The starting design is a 91-residue helical minibinder that lays its first two helices against phosphopantetheine adenylyltransferase from Chromobacterium violaceum.

Target sequence: MKRAVYAGSFDPVTNGHLWMIREAVELFDELIVAVGVNPDKHCTFSVDERVALLREVTSGFSKLRVDVFENQFLVNYAQSVGANYIVRGIRTASDYEYERTMRYINSDLHPDITTLFLLPPREYAEVSSTMVKGLIGPRGWEGVIRQYLPEPVYRKMLSMYSEQ

Starting binder sequence: DEDEELIKRLKRLLSDLAYLVDIYKEAEEDGDDDMADYVQEGIQYAFALIMKLAKKLKKSNPEEAKEIIKEAAKILGSDSGELVLDFMRNN

Structure prediction before any mutation:
């Protein structure tokens, strides 16, 4: 069995994340989409909201489950759920250097965990939760963010921010 | 020997920690807060691993373990005096 973890804050899940999920779910027998909880980070959506949105946008995948992890490092979480693979997106040279360094650090402790890197197409590489949230405010922002979000997430963002 | 291998491993981890700190500083200069937060998790992980292995080394070579922790604190820009004292007393 080839089980992989794809982790993130998913605050909220974007079309960039969804591209990663679609690609990874085809490569493995099971994909765990894992919401990382960091108590020191201010998030826009509660853990329950992030999980609910993830489950809704991934409901069409039979080889996928959504999980939550907190108070542990990603490699330890992956080991705890019997995943031998971690999937990461690479967008920049700094992304690569960071992930390479972490691979060297991890290899002595978790030699049975392999990290796979995917390079998103250009239209998805620049999409992030922070970027989308940064577009909210100016007149017409509703139309601008639509292209970066799965439909359920877009509706949630509208309900949250369209008060004015 | 076991200590010598552990010291080699710790020195490699110190080099890796320093490199992660460099990546973190670059992300901050670029205003890339998402990357800075992401790298900081890796820094915390590398530091936790250094502390764990230094505790193991302390049992047989406490002076070398002390020097390793001083160097790690220096890389992080932390007050190494208090960290070293706490490490030596509690570990």
């Amino acid at each position: 069995m080839k089980r992989a973890v794809y982790a993130g804050s998913f605050d909220p899940v974007t079309n960039g994340h969804l591209w990663m999920i679609r690609e990874a779910v085809e490569l493995f027998d099971e994909l765990i989409v894992a919401v990382g909880v960091n108590p020191d980070k201010h998030c826009t959506f509660s853990v329950d909201e992030r999980v609910a949105l993830l489950r809704e946008v991934t409901s069409g995948f039979s080889k996928l489950r959504v999980d939550v992890f907190e108070n542990q490092f990603l490699v330890n979480y992956a080991q705890s759920v019997g995943a031998n693979y971690i999937v990461r997106g690479i967008r920049t040279a700094s992304d690569y250097e960071y992930e390479r360094t972490m691979r060297y650090i991890n290899s002595d402790l978790h030699p049975d965990i392999t990290t796979l890197f995917l390079l998103p197409p250009r239209e998805y590489a620049e999409v992030s939760s922070t970027m989308v949230k940064g577009l909210i405010g100016p007149r017409g922002w509703e139309g601008v963010i639509r292209q970066y979000l799965p439909e359920p997430v877009y509706r949630k963002m509208l309900s949250m921010y369209s008060e004015q | 020997d076991e200590d010598e291998e552990l010291i080699k491993r710790l020195k490699r981890l110190l080099s890796d920690l320093a490199y992660l700190v460099d990546i973190y500083k670059e992300a901050e200069e670029d205003g890339d807060d998402d990357m800075a937060d992401y790298v900081q998790e890796g820094i915390q992980y590398a530091f936790a691993l250094i502390m764990k292995l230094a505790k193991k080394l302390k049992k047989s070579n406490p002076e070398e373990a002390k020097e390793i922790i001083k160097e790690a604190a220096k890389i992080l820009g932390s007050d190494s005096g208090e960290l070293v004292l706490d490490f030596m007393r509690n570990n």

Both binder helices rest on a target helix bearing Tyr98, Thr101, Met102 and Ile105, and helix 2 also reaches the target's loop residue Phe73. Binder Arg9 and Arg12 form salt bridges with target Asp108. All structures here are models, and every gain, loss or preservation of binding is computed rather than measured. Each design is compared with the parent sequence, the best found up to that point.

The first design combines Y19W, Q44E and L49F. Binder Tyr19 hydrogen-bonds to target Glu97, Gln44 grazes target Phe73, and Leu49 rests on target Leu109. Predicted binding is unchanged, and the parent stays. Tryptophan gives up the hydrogen bond but reaches target Thr101, perhaps an even trade, while Glu44 packs on Phe73 and Phe49 still meets Leu109.

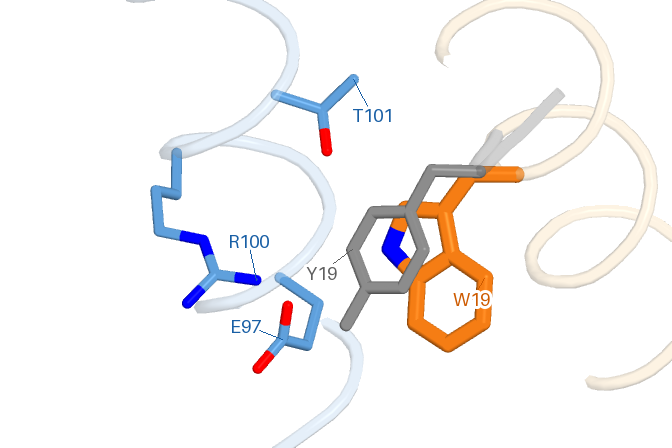
Y19W beside target Glu97, Arg100 and Thr101, with the old side chain gray, the new one orange and target residues blue. Dashes in these pictures mark polar contacts in a single prediction; only those that persist from model to model count as bonds in the text.

Next come L20A and G42L. Binder Leu20 sits against target Tyr98, Thr101 and Met102, and the backbone of Gly42 hydrogen-bonds to Tyr98. The pair is predicted to weaken binding and is dropped. No reliable pose emerges, so any explanation is tentative: alanine may leave a hydrophobic gap, or leucine may crowd a close approach that glycine allows.

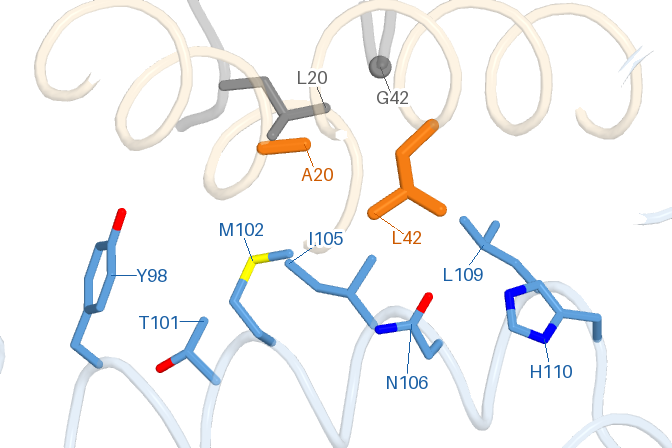
G42L and L20A near target Tyr98, Met102 and Ile105.

The third design carries R12K, L20M and E41D, altering a salt bridge to target Asp108, the same leucine, and a glutamate that skims target Phe73 and Tyr98. Predicted binding holds level, so the parent is kept. Binder Lys12 loses the bridge, Met20 adds target Ile105 to leucine's contacts, and Asp41 packs on Phe73 and hydrogen-bonds to the backbone of target Leu74. Gains and losses may cancel.

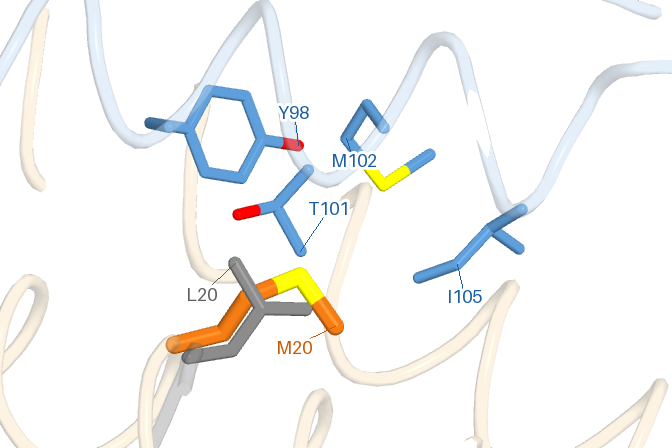
L20M among target Tyr98, Thr101, Met102 and Ile105.

D16E, M35K and E41Q are then made together. Binder Asp16 lies on target Thr101 and Ile105, Met35 on target Ser94, and Glu41 only lightly on Phe73 and Tyr98. Predicted binding is greatly improved, and this becomes the parent sequence.

The pose shifts. Binder Glu16 keeps Thr101, Lys35 packs on Tyr98, and Gln41 lies on Phe73 while hydrogen-bonding to the target's Leu74 backbone. Binder Tyr19 now bonds to the Tyr98 backbone, and Glu28 pairs with target Lys41. Asp41 also bonded to Leu74 without a net gain, so the new seating as a whole probably matters more than that bond. No single substitution can take the credit.

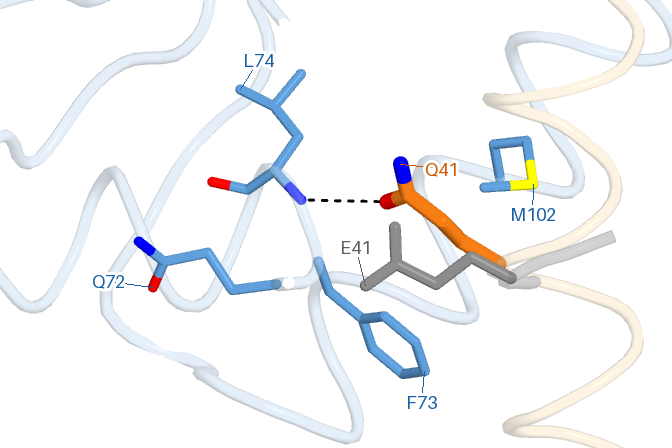
E41Q near target Gln72, Phe73, Leu74 and Met102, with the old binder laid onto the new pose.

The fifth design makes I23V and Y45V. Binder Ile23 touches target Tyr98, while Tyr45 now spans target Ile105, Asp108 and Leu109. The substitutions are predicted to stabilize the complex, and both are carried forward. Val23 retains Tyr98, and Val45 sits among target Phe73, Ile105 and Leu109. A compact hydrocarbon may suit this nonpolar patch better than a long phenol, although the two effects cannot be separated.

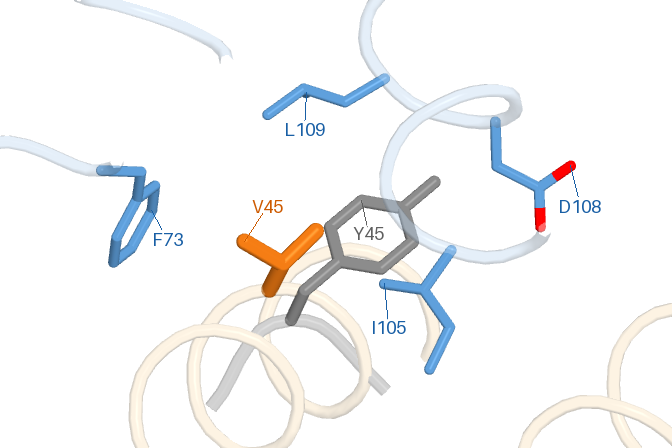
Y45V with target Phe73, Ile105, Asp108 and Leu109.

Y19L, D34N and Q41H follow. Binder Tyr19 covers target Glu97, Tyr98 and Thr101, Asp34 hydrogen-bonds to target Ser9, and Gln41 holds the Phe73–Leu74 loop. This set is predicted to weaken binding severely and is discarded. Leu19 loses Thr101 and the bond to Tyr98, His41 hardly reaches the loop, and binder Tyr38 loses its hydrogen bond to target Asn106. Asn34 bonds to target Ser9 and Lys41, apparently too little to offset the loosening elsewhere.

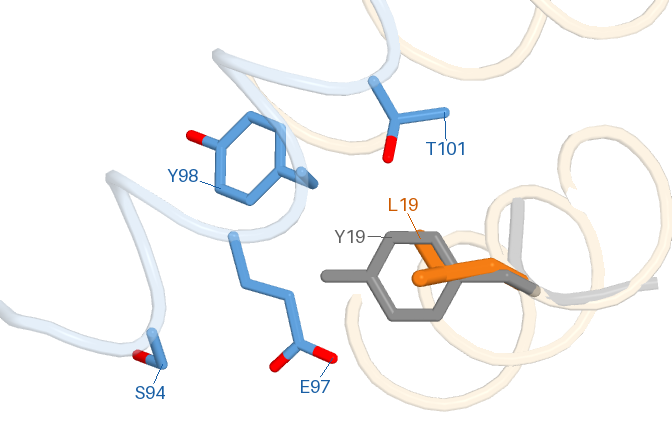
Y19L near target Ser94, Glu97, Tyr98 and Thr101.

The seventh design pairs Y19F with V39A, removing the hydroxyl of binder Tyr19 and shortening Val39, both at residues that touch target Tyr98. Predicted binding is reduced, and the parent stands. Phe19 packs as tyrosine did but lacks the hydrogen bond, and Ala39 only brushes target Tyr98 and Met102. From this design alone, either loss could be responsible.

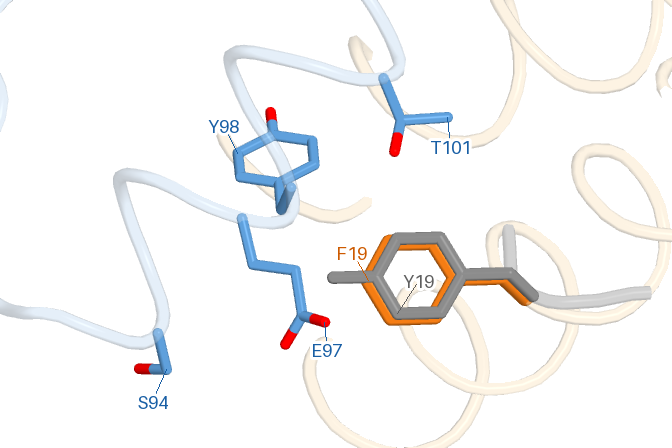
Y19F beside target Ser94, Glu97, Tyr98 and Thr101.

R9H and L76M change binder Arg9, which in this pose scarcely reaches target Asp108, and Leu76, which has no lasting contact from helix 3. Predicted binding is unaffected, and neither is kept. His9 hydrogen-bonds to Asp108 and Met76 stays off the interface. A polar bond at the rim may add little because water competes for both partners.

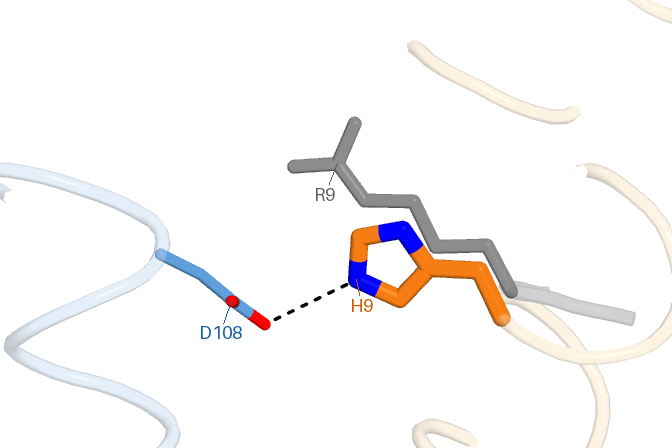
R9H and target Asp108.

R9H returns with I50M and L85D, which replace binder residues that make no consistent contact with the target. The parent again remains, with predicted binding about the same. His9 repeats its bond to target Asp108, while Met50 and Asp85 still engage nothing on the target, which plausibly explains their lack of effect.

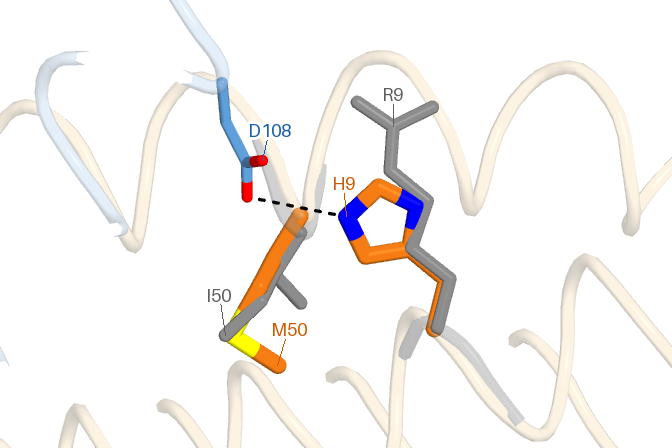
R9H and I50M, shown with target Asp108.

The tenth design joins R9H, near target Asp108, with Y19F, at the tyrosine bonded to the target's Tyr98 backbone. Predicted binding is preserved, and the parent is retained. Binder His9 bonds to Asp108, and Phe19 keeps its packing without the hydrogen bond. Since R9H has appeared neutral, the hydroxyl seems dispensable, which points to V39A as the likelier cause of the seventh design's decline.

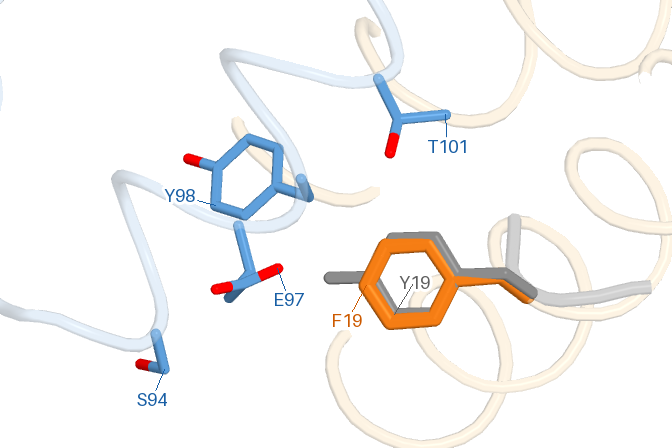
Y19F with target Ser94, Glu97, Tyr98 and Thr101.

E16Y, E28Y and Y38T come next. Binder Glu16 lies on target Thr101 and Ile105 near the like charge of Asp108, and Glu28 pairs with target Lys41. Binder Tyr38 contacts target Leu74, Arg88 and Met102 and bonds to Asn106. The combination is predicted to destabilize the complex and is rejected. Tyr16 gains target Tyr104, but Tyr28 leaves the interface, and Thr38 makes only a hydrogen bond to Arg88. Binder Asp34 and Asp37 also lose their bonds to target Ser9 and Asn38. The lost ring and salt bridge probably outweigh the added packing.

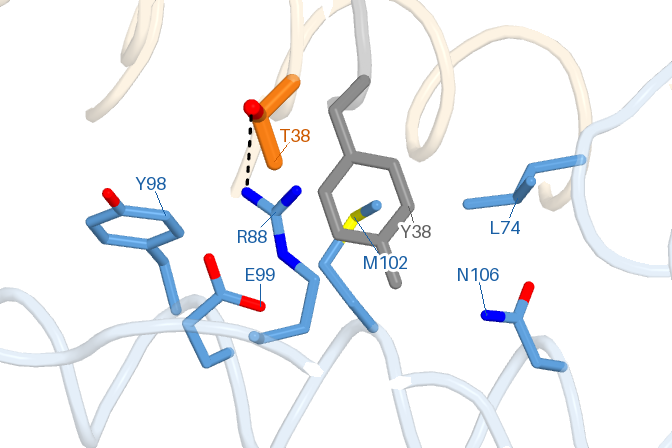
Y38T near target Leu74, Arg88, Met102 and Asn106.

The twelfth design makes L20M and D37Q. Binder Leu20 now rests on target Thr101, Met102 and Ile105, and Asp37 hydrogen-bonds to target Asn38. Predicted binding falls, so the parent stays. Met20 loses Met102, and Gln37 touches Asn38 without bonding to it. Methionine was tolerated in the earlier pose, so either this seating is less forgiving or the longer residue at 37 is at fault.

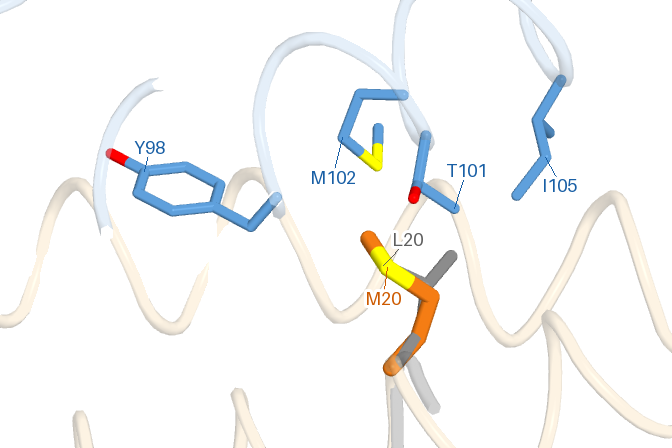
L20M beside target Tyr98, Thr101, Met102 and Ile105.

R9M, D37P and V39F alter the binder's faint contact with target Asp108, its bond to target Asn38 and its valine against Tyr98. They are predicted to destabilize the complex greatly, and none is adopted. Met9 remains marginal, Pro37 touches target Lys41 instead, and Phe39 still meets Tyr98. Binder Val23, Glu28 and Asp34 lose their former contacts, though Asp34 now pairs with Lys41. Proline, lacking an amide hydrogen, may distort helix 2, and the larger ring may wedge the surfaces apart.

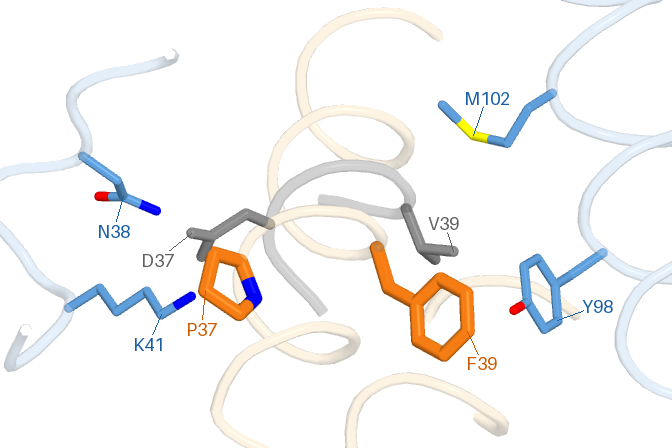
D37P and V39F with target Asn38, Lys41, Tyr98 and Met102.

V23A, E28M and D34N replace binder residues that engage target Tyr98, Lys41 and Ser9, respectively. Predicted binding is reduced, leaving the parent in place. Ala23 and Met28 make no stable contact, and Asn34 merely grazes Ser9 and Lys41. Alanine is probably too short, and removing acidic groups may lessen the attraction to the target lysine.

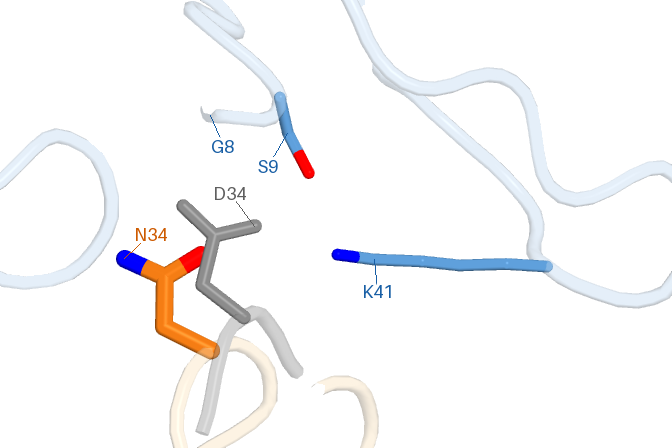
D34N near target Gly8, Ser9 and Lys41.

D33E and L49F enlarge binder Asp33, just within reach of target Lys41, and Leu49, now against target Asp108. Predicted binding is essentially unchanged, and the parent is kept. Phe49 adds target Leu109, and Glu33 packs on Lys41 while binder Glu28 loses its salt bridge there. One glutamate may simply be standing in for another.

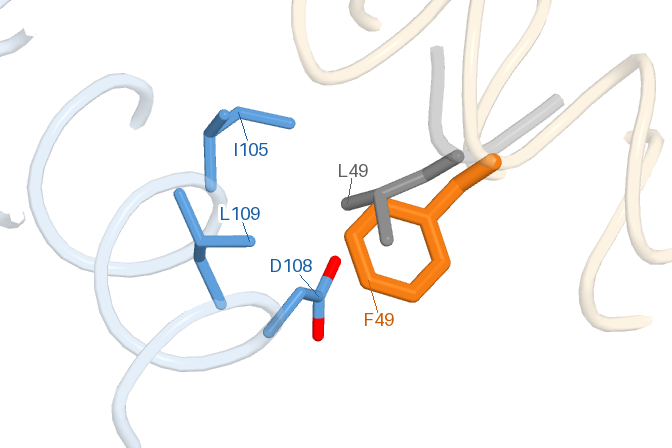
L49F beside target Ile105, Asp108 and Leu109.

The best sequence overall is the fifth design, carrying D16E, I23V, M35K, E41Q and Y45V. It is predicted to bind far more strongly than the start, with a confidently modelled interface.

Final binder sequence: DEDEELIKRLKRLLSELAYLVDVYKEAEEDGDDDKADYVQQGIQVAFALIMKLAKKLKKSNPEEAKEIIKEAAKILGSDSGELVLDFMRNN

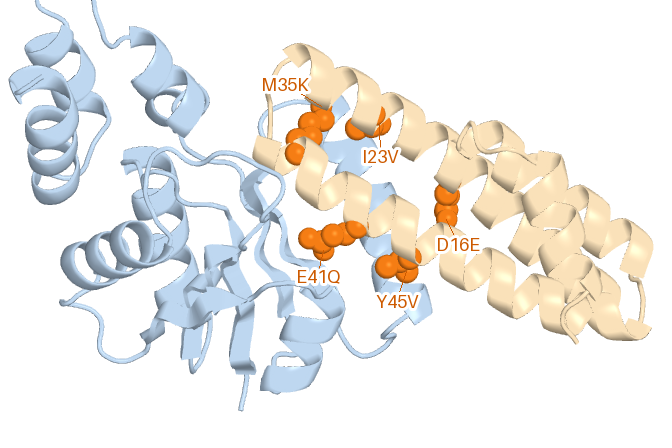
The final complex, with the target pale blue, the binder pale orange and side chains that differ from the start as orange spheres.

The predictions favor close nonpolar packing along the target helix, though grouped substitutions make each position's share an inference. Target Tyr98 is best served by an aromatic ring at binder position 19, valines at 23 and 39, and the aliphatic stem of Lys35. Binder Glu16 and Leu20 cover target Thr101 and Ile105, and a compact Val45 suits the patch of Phe73, Ile105 and Leu109. Binder Tyr38 supplies both a large ring and a hydrogen bond to target Asn106.

Around this core, the models favor glutamine at binder position 41 for the target's Leu74 backbone, and acidic residues at 28, 34 and 37 facing target Lys41, Ser9 and Asn38. Added contacts from binder positions 9 and 49 bring no evident predicted gain. The changes to avoid are those found in designs predicted to bind more weakly: alanine at 20, 23 or 39, bulk at 39 or 42, loss of the ring at 19 or 38, histidine at 41, proline at 37, and neutral replacements for those acidic residues.